# Reading the interface of a minibinder against an Algoriphagus leucine-rich repeat protein

The target was a leucine-rich repeat-containing protein from Algoriphagus, or possibly one domain of it, and the starting design was a 63-residue minibinder. Every structure and binding effect here was computed, and none was measured.

Target sequence: MPFGTLRQAPNHYHMKPFLILTFFTLFFSCSTPDKGKSLFDDLVDKETVVINLIDYTLDSIPSEIGRLKKVQSLSIGNQRDTGWVAYPPLLARIEQPPFQQLPDEITELSDLKTLRLVGLDLNRLPDKFERLQKLDTLDLFFNKLTISDELEKLKKLENLTYLDIRGNKVDTADIRALKESNPHLTLRSGLE

Starting binder: MEDKYYDLFKKYMIYGNYPNEPKGKEAKREANEFLSSDDEETEEIREQFRKFLKRYFPDFKLE

The two are predicted to dock like this:
Amino acid sequence: MPFGTLRQAPNHYHMKPFLILTFFTLFFSCSTPDKGKSLFDDLVDKETVVINLIDYTLDSIPSEIGRLKKVQSLSIGNQRDTGWVAYPPLLARIEQPPFQQLPDEITELSDLKTLRLVGLDLNRLPDKFERLQKLDTLDLFFNKLTISDELEKLKKLENLTYLDIRGNKVDTADIRALKESNPHLTLRSGLE
Amino acid sequence: MEDKYYDLFKKYMIYGNYPNEPKGKEAKREANEFLSSDDEETEEIREQFRKFLKRYFPDFKLE
């Protein structure tokens, strides 16, 4: 594979056997090692899954998340042990915010009791989020959710005992609605 | 990174969207005091805080 032998010359000279070089670019595109495992292959039997995005180069949460049929506790974030959620400069090591949308397939994880989606720039929960009827702990810290738009989904989580919505767009009417719907909820909102 | 600066980042992550509430006003005041320092020992962490603000609170303005 002599891609490096055309040297080149920086710039452009490099390119002289030429439109063949354009060919060479296409050869890069054709090289796929797709016999490898999915990132999820080793996780499908786990009841507890932690995905630290620092360990992966992901542009989005893949729909393969729906393969985790046994999962009861799922955490996705850019968290090393103590730092990422609580120390935003680690976010600057990621070339772009990793995610703004949660794949619909997460709503198929019907055994989920604990879900932590911290610092993912989420701006919307899936329409069928209320399918997660076993959910008792939901951590949405530091996303871009407008909580008033998500109230109907959150109120339908009848087993929820803990909700953290700090660092999202929250107003006092949202807090009242959540507590009226679920008087036993431990709510972290960032408002008084 | 030192624990005292960690608390400033976290305070802004929680309260930065509420600039007219008491805790949001406090967070903004503390951010302005920190960023106005010329202490060479904190120059790197001040720059990281500016990047954080530019990314997540682009309307922030140093007073």

In the starting model, the binder's first helix laid F9 against target Y87, M13 against V85, F141 and F142, I14 against F141 and R166, and Y15 against G190. In the following loop, binder Y18 hydrogen-bonded to the backbone of target N168 and V170. From the third helix and just beyond it, binder F52, Y56 and F57 gathered around target F142, while R55 formed a salt bridge with target D121.

Each mutant was made from the best design so far and compared with it. All substitutions were in the binder.

## 1. F9L and Y56D

Together, F9L and Y56D appeared inconsequential for predicted binding, so the starting design stayed. In the first helix, leucine kept the phenylalanine's contact with target Y87. In the third, aspartate still touched target F142 and gained a salt bridge with K144, but sat near the negative D121. That attraction and repulsion may have offset each other.

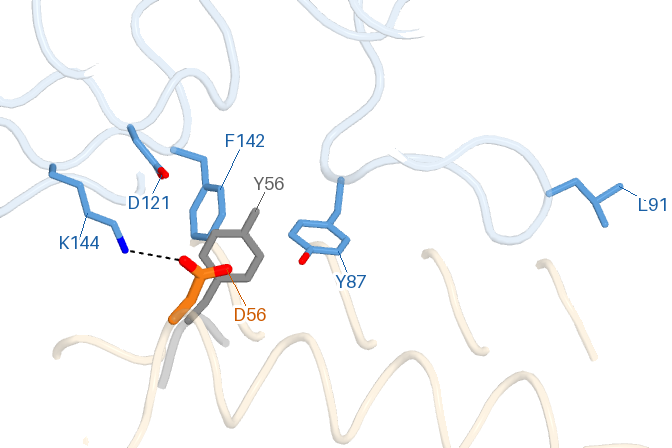
Y56D near target D121, F142 and K144, with the old side chain gray, the new one orange and target residues blue. Each close-up shows one of several predicted models, with close polar atoms joined by dashes; the text counts only contacts that most of the models share.

## 2. Y15W, Y18F and F52Y

The predicted change in binding for Y15W, Y18F and F52Y was a large decrease. No reliable pose emerged. Y18F removed the hydroxyl that could bond to the backbone of target N168 and V170, a plausible cost. The bulkier tryptophan beside target G190 or the added hydroxyl beside F142 could also have contributed.

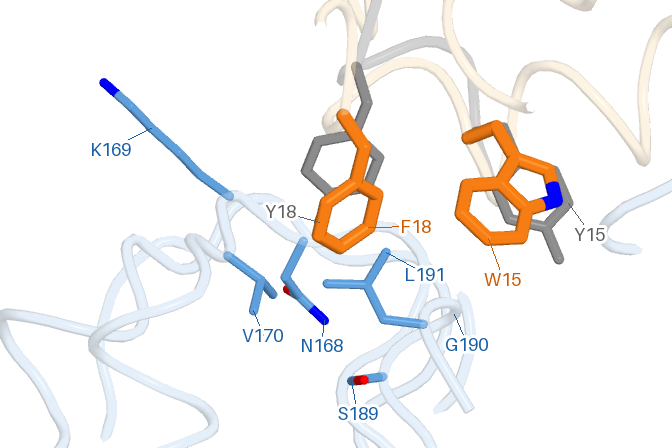
Y18F and Y15W beside target N168, V170, G190 and L191.

## 3. F9M, Q48R and F57H

The mutant bearing F9M, Q48R and F57H was predicted to underperform the best design so far. Its placement was uncertain. Binder F9 and F57 had rested on target Y87 and F142, while Q48 only grazed Y87. Giving up two phenylalanines and adding a charge may have suited these aromatic surfaces poorly.

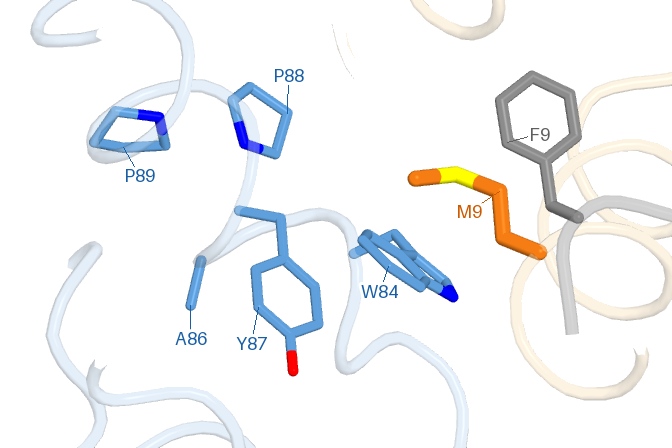
F9M near target W84, Y87 and P88.

## 4. Y15F, Y18F and R55Q

Y15F, Y18F and R55Q appeared strongly detrimental to predicted binding. The model could not place this mutant with confidence. Both tyrosines lost their hydroxyls, including the one at 18 that had reached the target backbone. Neutral glutamine also could not replace the salt bridge from binder R55 to target D121. Either polar loss could have mattered.

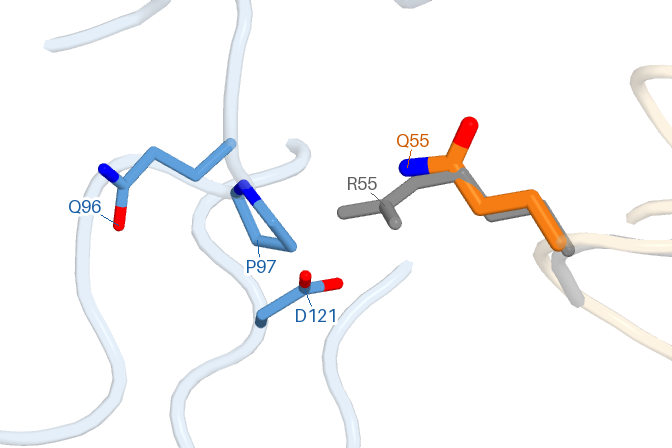
R55Q near target Q96, P97 and D121, with the mutant laid onto the earlier design's pose.

## 5. K10H and Q48V

For K10H and Q48V, the computed effect was an increase in binding, and both were carried forward. Lysine 10 in the first helix had made no stable contact, whereas histidine packed against target F141, probably a better match of ring to ring. In the third helix, position 48 went from brushing target Y87 to brushing I94. The histidine contact was the more visible explanation, though it was not tested alone.

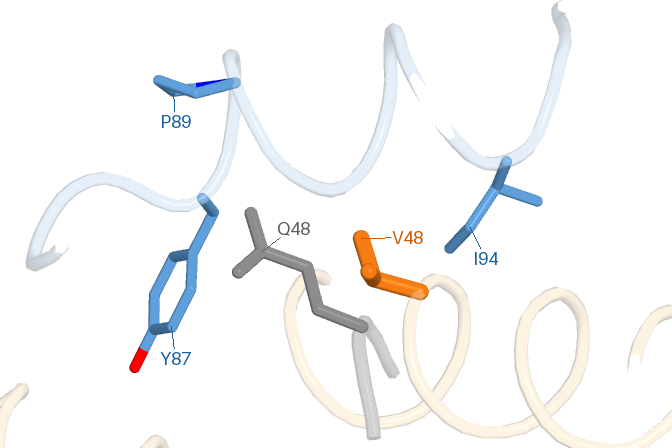
Q48V near target Y87, P89 and I94.

## 6. N17R, Y18N and Y56F

The mutant with N17R, Y18N and Y56F outperformed the best design so far in the prediction and replaced it. Binder N17 had only skimmed target G167 and N168. Arginine lay along those residues and K144, hydrogen-bonding to the backbone of N143 and G167. Binder Y18 had by now been bonding only to target N168, while asparagine reached the backbone of both N168 and V170. F56 kept target F142 and added I94.

Elsewhere, binder I14 gained a backbone-to-backbone bond with target G167 and binder E21 met L191, while binder K51 lost a salt bridge with target E95. Exposed loop backbone offers hydrogen-bond partners, and satisfying more of them probably helped.

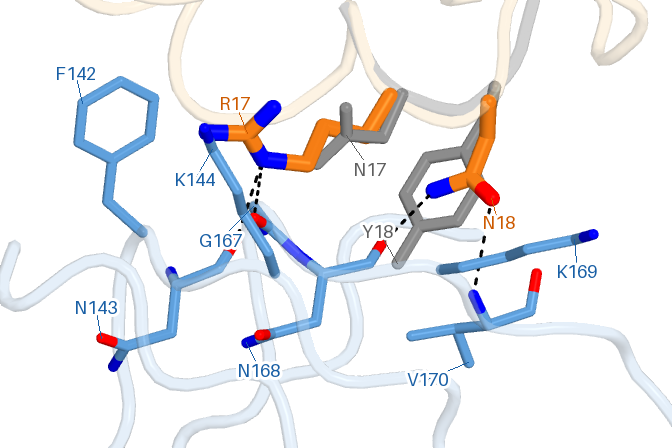
Y18N and N17R beside target N143, G167, N168 and V170, with the old binder laid onto the new pose.

## 7. E2L, E21Q and A31V

E2L, E21Q and A31V appeared beneficial to predicted binding, and this mutant became the best design so far. Position 2 near the N terminus and position 31 in the second helix had no lasting target contact before or after. Loop residue Q21 touched target L191 just as glutamate had, and binder R17 added packing against target N143. These small differences did not clearly explain the gain.

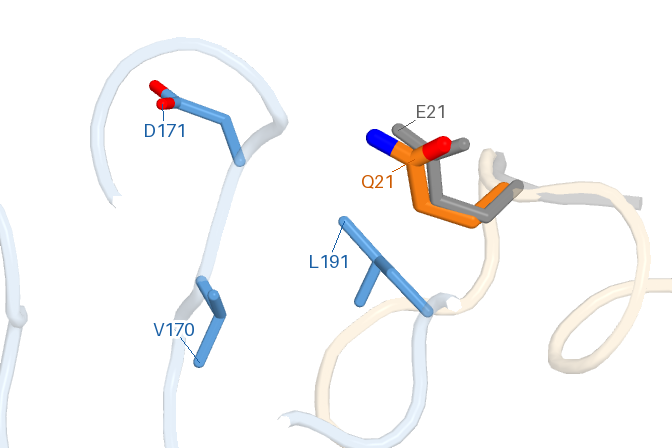
E21Q near target V170, D171 and L191.

## 8. D3L, I14T and R17I

Predicted binding fell sharply with D3L, I14T and R17I. Position 3 stayed out of the interface. Threonine 14 kept target R166 but lost F141 and the backbone bond to G167. Isoleucine 17 packed on target G167, N168 and K169, but could not supply arginine's hydrogen bonds. The pose shifted, and binder N18 lost its bond to target V170, suggesting that these neighboring contacts supported one another.

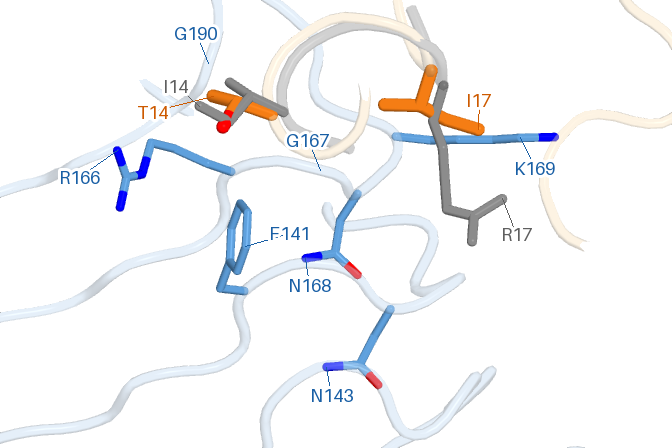
R17I and I14T near target F141, N143, R166 and G167.

## 9. K4Q, F9A and R17E

The mutant carrying K4Q, F9A and R17E was predicted to fall far short of the best design so far. Position 4 made no steady contact either way. Binder F9 had come to rest on target L90, and the small alanine touched P88 instead. Glutamate 17 formed a salt bridge with target K144 but lost the bonds to the N143 and G167 backbone. A carboxylate cannot donate to backbone carbonyls, and the new charge pair apparently did not cover the combined losses.

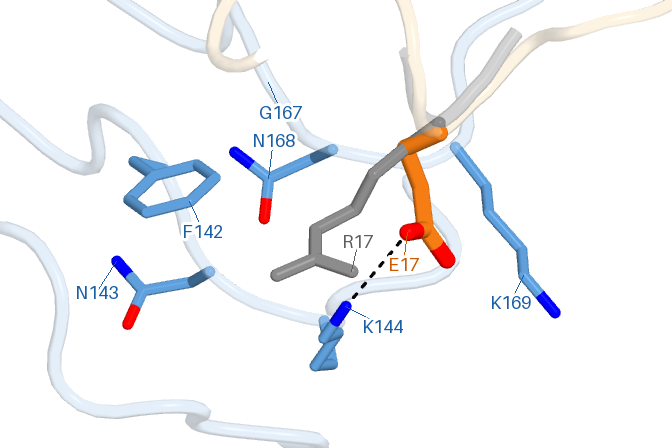
R17E near target N143, K144, G167 and N168.

## 10. Y6N and E44M

Y6N and E44M appeared to make little difference to predicted binding and were not kept. In the first helix, tyrosine 6 had packed against target W84 and Y87, whereas asparagine touched V85. Methionine 44 in the third helix packed on Y87, which glutamate had hardly reached. One contact with Y87 may have replaced the other.

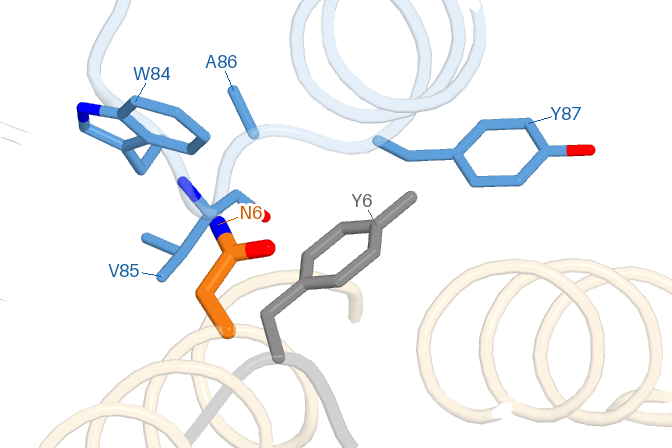
Y6N beside target W84, V85 and Y87.

## 11. D7Y, Y15G and R55V

The computed result for D7Y, Y15G and R55V was a large drop in binding. There was no dependable pose. Binder D7 had not engaged the target, but glycine removed the ring resting on target G190 and may have loosened the first helix. Binder R55 had been pairing with target D121 and bonding to the backbone of I94 and Q96, and a valine side chain could do neither.

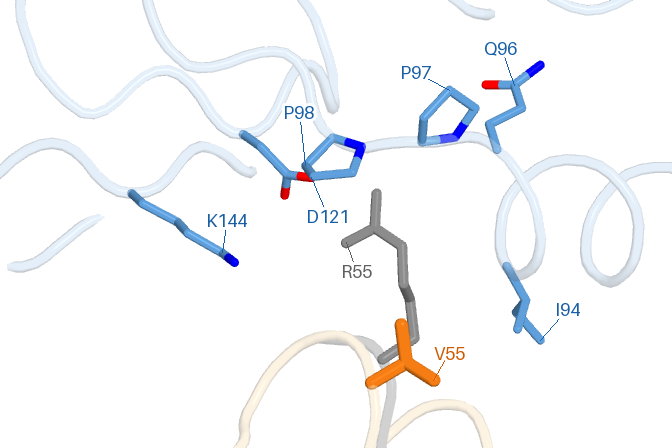
R55V near target I94, Q96, P98 and D121, with the mutant laid onto the earlier design's pose.

## 12. I14M and R17P

With I14M and R17P, the binder was predicted to do worse than the best design so far. Methionine preserved isoleucine's contacts with target F141, R166 and G167. Proline still touched target G167 and N168, but lost arginine's hydrogen bonds and its packing on N143 and K144. That made position 17 the likelier cause, although binder F56 also lost contact with target R93.

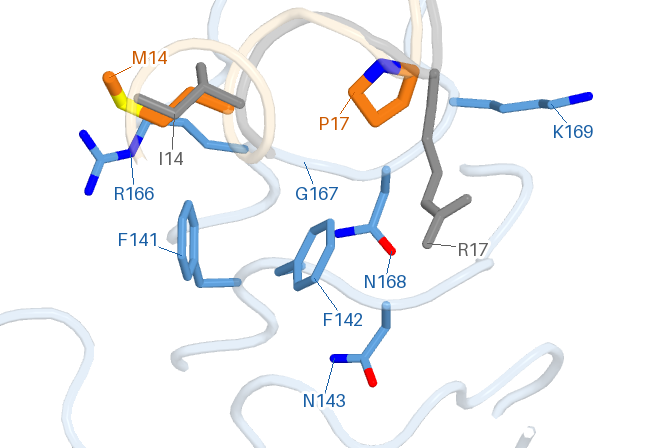
R17P and I14M near target F141, N143, R166, G167 and N168.

## 13. D7T, M13T and F56M

D7T, M13T and F56M appeared very harmful to predicted binding. No convincing pose was found. Binder D7 had no steady partner, but M13 had covered target F141 and F142, and F56 had covered R93, I94 and F142. A short, polar threonine and a flexible methionine may have left the target's phenylalanines poorly covered.

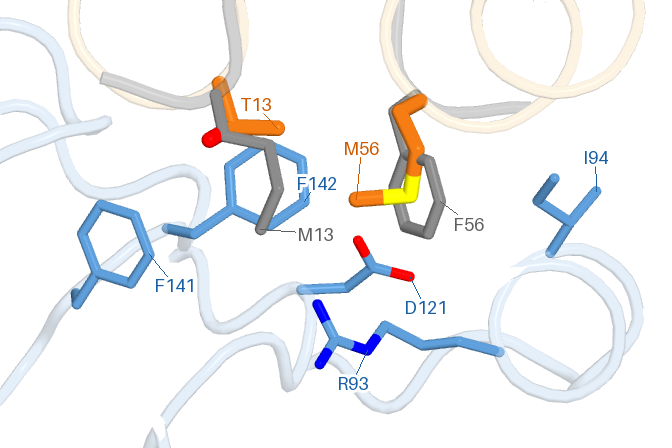
F56M and M13T near target R93, I94, F141 and F142, with the mutant laid onto the earlier design's pose.

## 14. R17Y, Q21M and R55W

Modelled binding decreased greatly with R17Y, Q21M and R55W. The binder's position was unreliable, leaving methionine's effect near target L191 unknown. Both arginines had reached target backbone, at N143 and G167 from position 17 and at I94 and Q96 from position 55. Rigid aromatic rings probably could not reproduce those bonds, and tryptophan had no charge to pair with target D121.

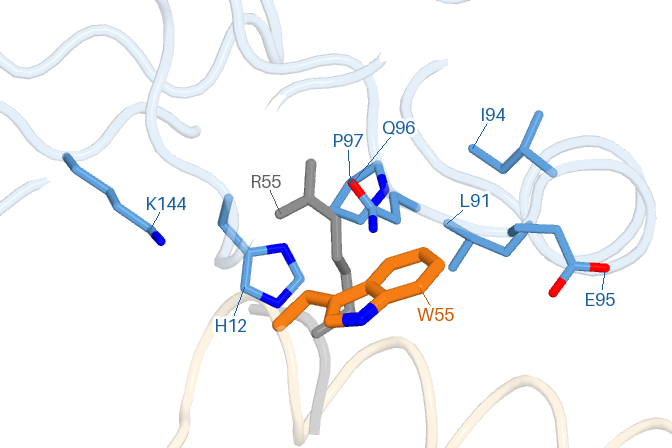
R55W near target I94, E95, Q96 and P97.

## 15. F52I and R55E

The mutant bearing F52I and R55E was predicted to trail the best design so far by a wide margin. In the third helix, isoleucine 52 touched target Y87 in place of phenylalanine's I94 and F142. Glutamate 55 kept only packing on target I94, losing the backbone bonds and the D121 salt bridge. Both changes plausibly hurt, one by uncovering hydrophobic surface and the other by reversing a useful charge.

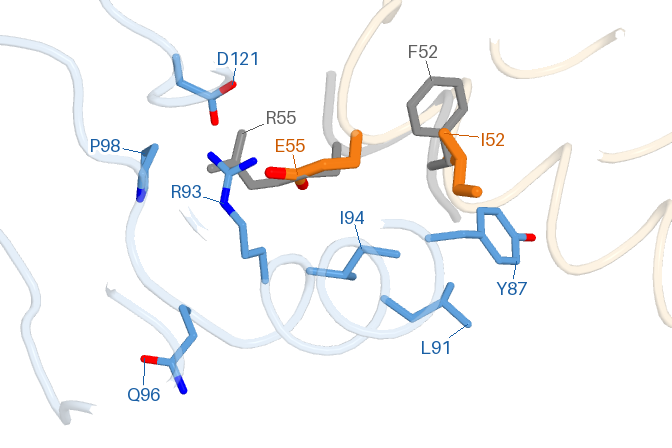
R55E and F52I near target Y87, I94, Q96 and D121.

## 16. M13L, R17P and F56Y

M13L, R17P and F56Y appeared severely detrimental to predicted binding. Leucine 13 retained target F141 and F142, and tyrosine 56 kept its packing while adding a bond to the backbone of target R93. Proline 17 made a backbone bond to target K169 but lacked arginine's bonds to N143 and G167. Binder H10 also lost target F141. The drop exceeded that of the earlier proline mutant, so the accompanying substitutions may have added to the cost.

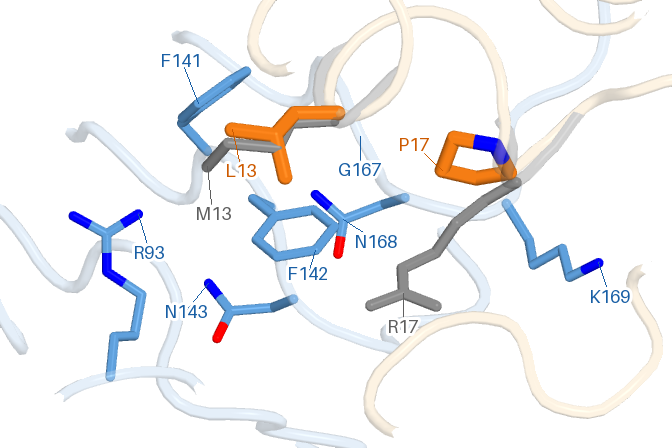
R17P and M13L near target F141, F142, N143 and G167.

## 17. F9R and M13I

The predicted effect of F9R and M13I was weaker binding. Arginine gave up phenylalanine's packing on target L90 and only grazed W84. Isoleucine still met target F141 and F142, but binder H10 lost F141, and binder R55 lost its Q96 bond and P98 contact. A charge on a hydrophobic patch, or a branched side chain at 13, may have disturbed the fit.

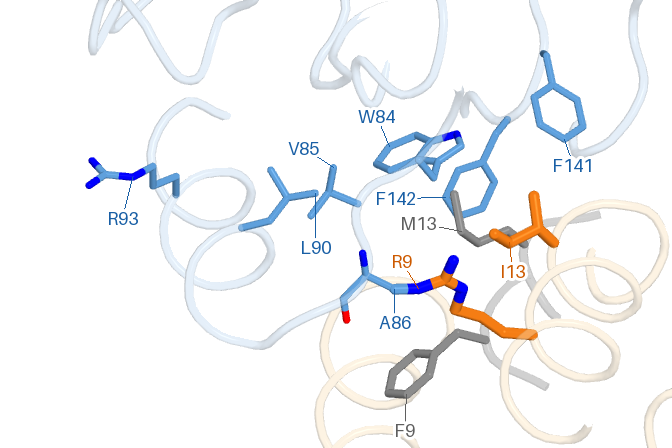
M13I and F9R near target W84, L90, F141 and F142.

## 18. L2E, Y5R and L8F

The binder with L2E, Y5R and L8F was predicted to perform far below the best design so far. It could not be placed confidently. None of the original residues had steadily touched the target, so contacts did not explain the result. Y5 and L8 may have helped hold the first helix within the binder's fold.

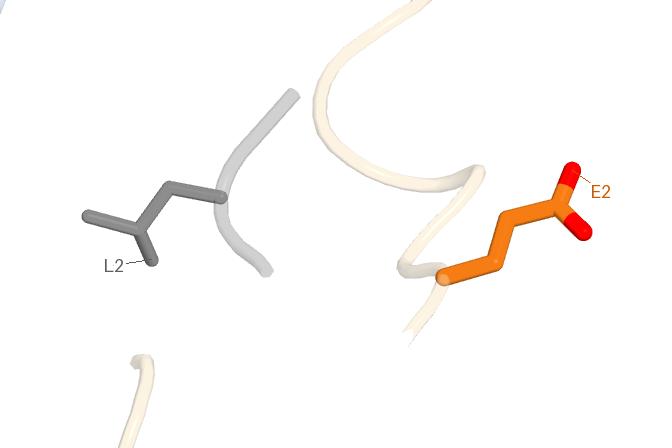
L2E with the mutant laid onto the earlier design's pose, with no target residue close enough to draw.

## What the predictions favored

The overall best was mutant 7, carrying E2L, K10H, N17R, Y18N, E21Q, A31V, Q48V and Y56F. It was predicted to bind far better than the start, with a confidently modelled interface.

Final binder: MLDKYYDLFHKYMIYGRNPNQPKGKEAKREVNEFLSSDDEETEEIREVFRKFLKRFFPDFKLE

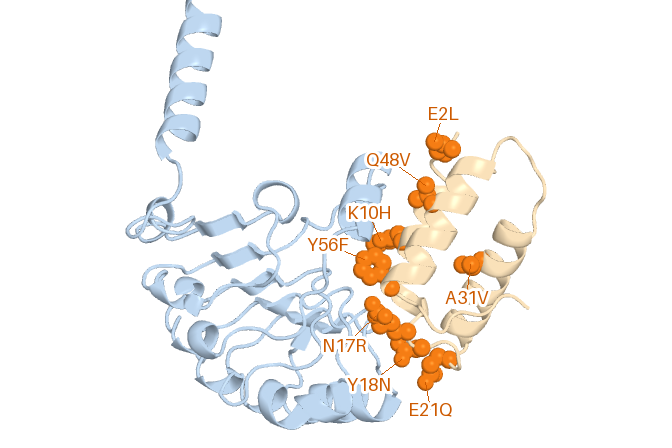
The final complex, with the target pale blue, the binder pale orange and side chains that differ from the start as orange spheres.

Substitutions always came in groups, so individual preferences remained inferences. The predictions favored hydrophobic and aromatic cover for target F141, F142 and I94, supplied by binder H10, M13, I14, F52, F56 and F57. Binder Y6, F9 and V48 covered the neighboring W84, Y87 and L90, with Y15 on target G190 and Q21 on L191. Leucine at 9, aspartate at 56 and asparagine at 6 were each tolerated in an earlier or later pairing.

The target's exposed backbone favored hydrogen-bond donors: binder R17 for N143 and G167, N18 for N168 and V170, and R55 for I94 and Q96 along with the D121 salt bridge. Every mutant that replaced R17 or R55 fared worse in the predictions, as did both carrying Y18F and all three that changed M13. The predictions argued against giving up those donors, even for a new salt bridge, against thinning the cover over F141 and F142, and against assuming that first-helix residues outside the interface were free to change.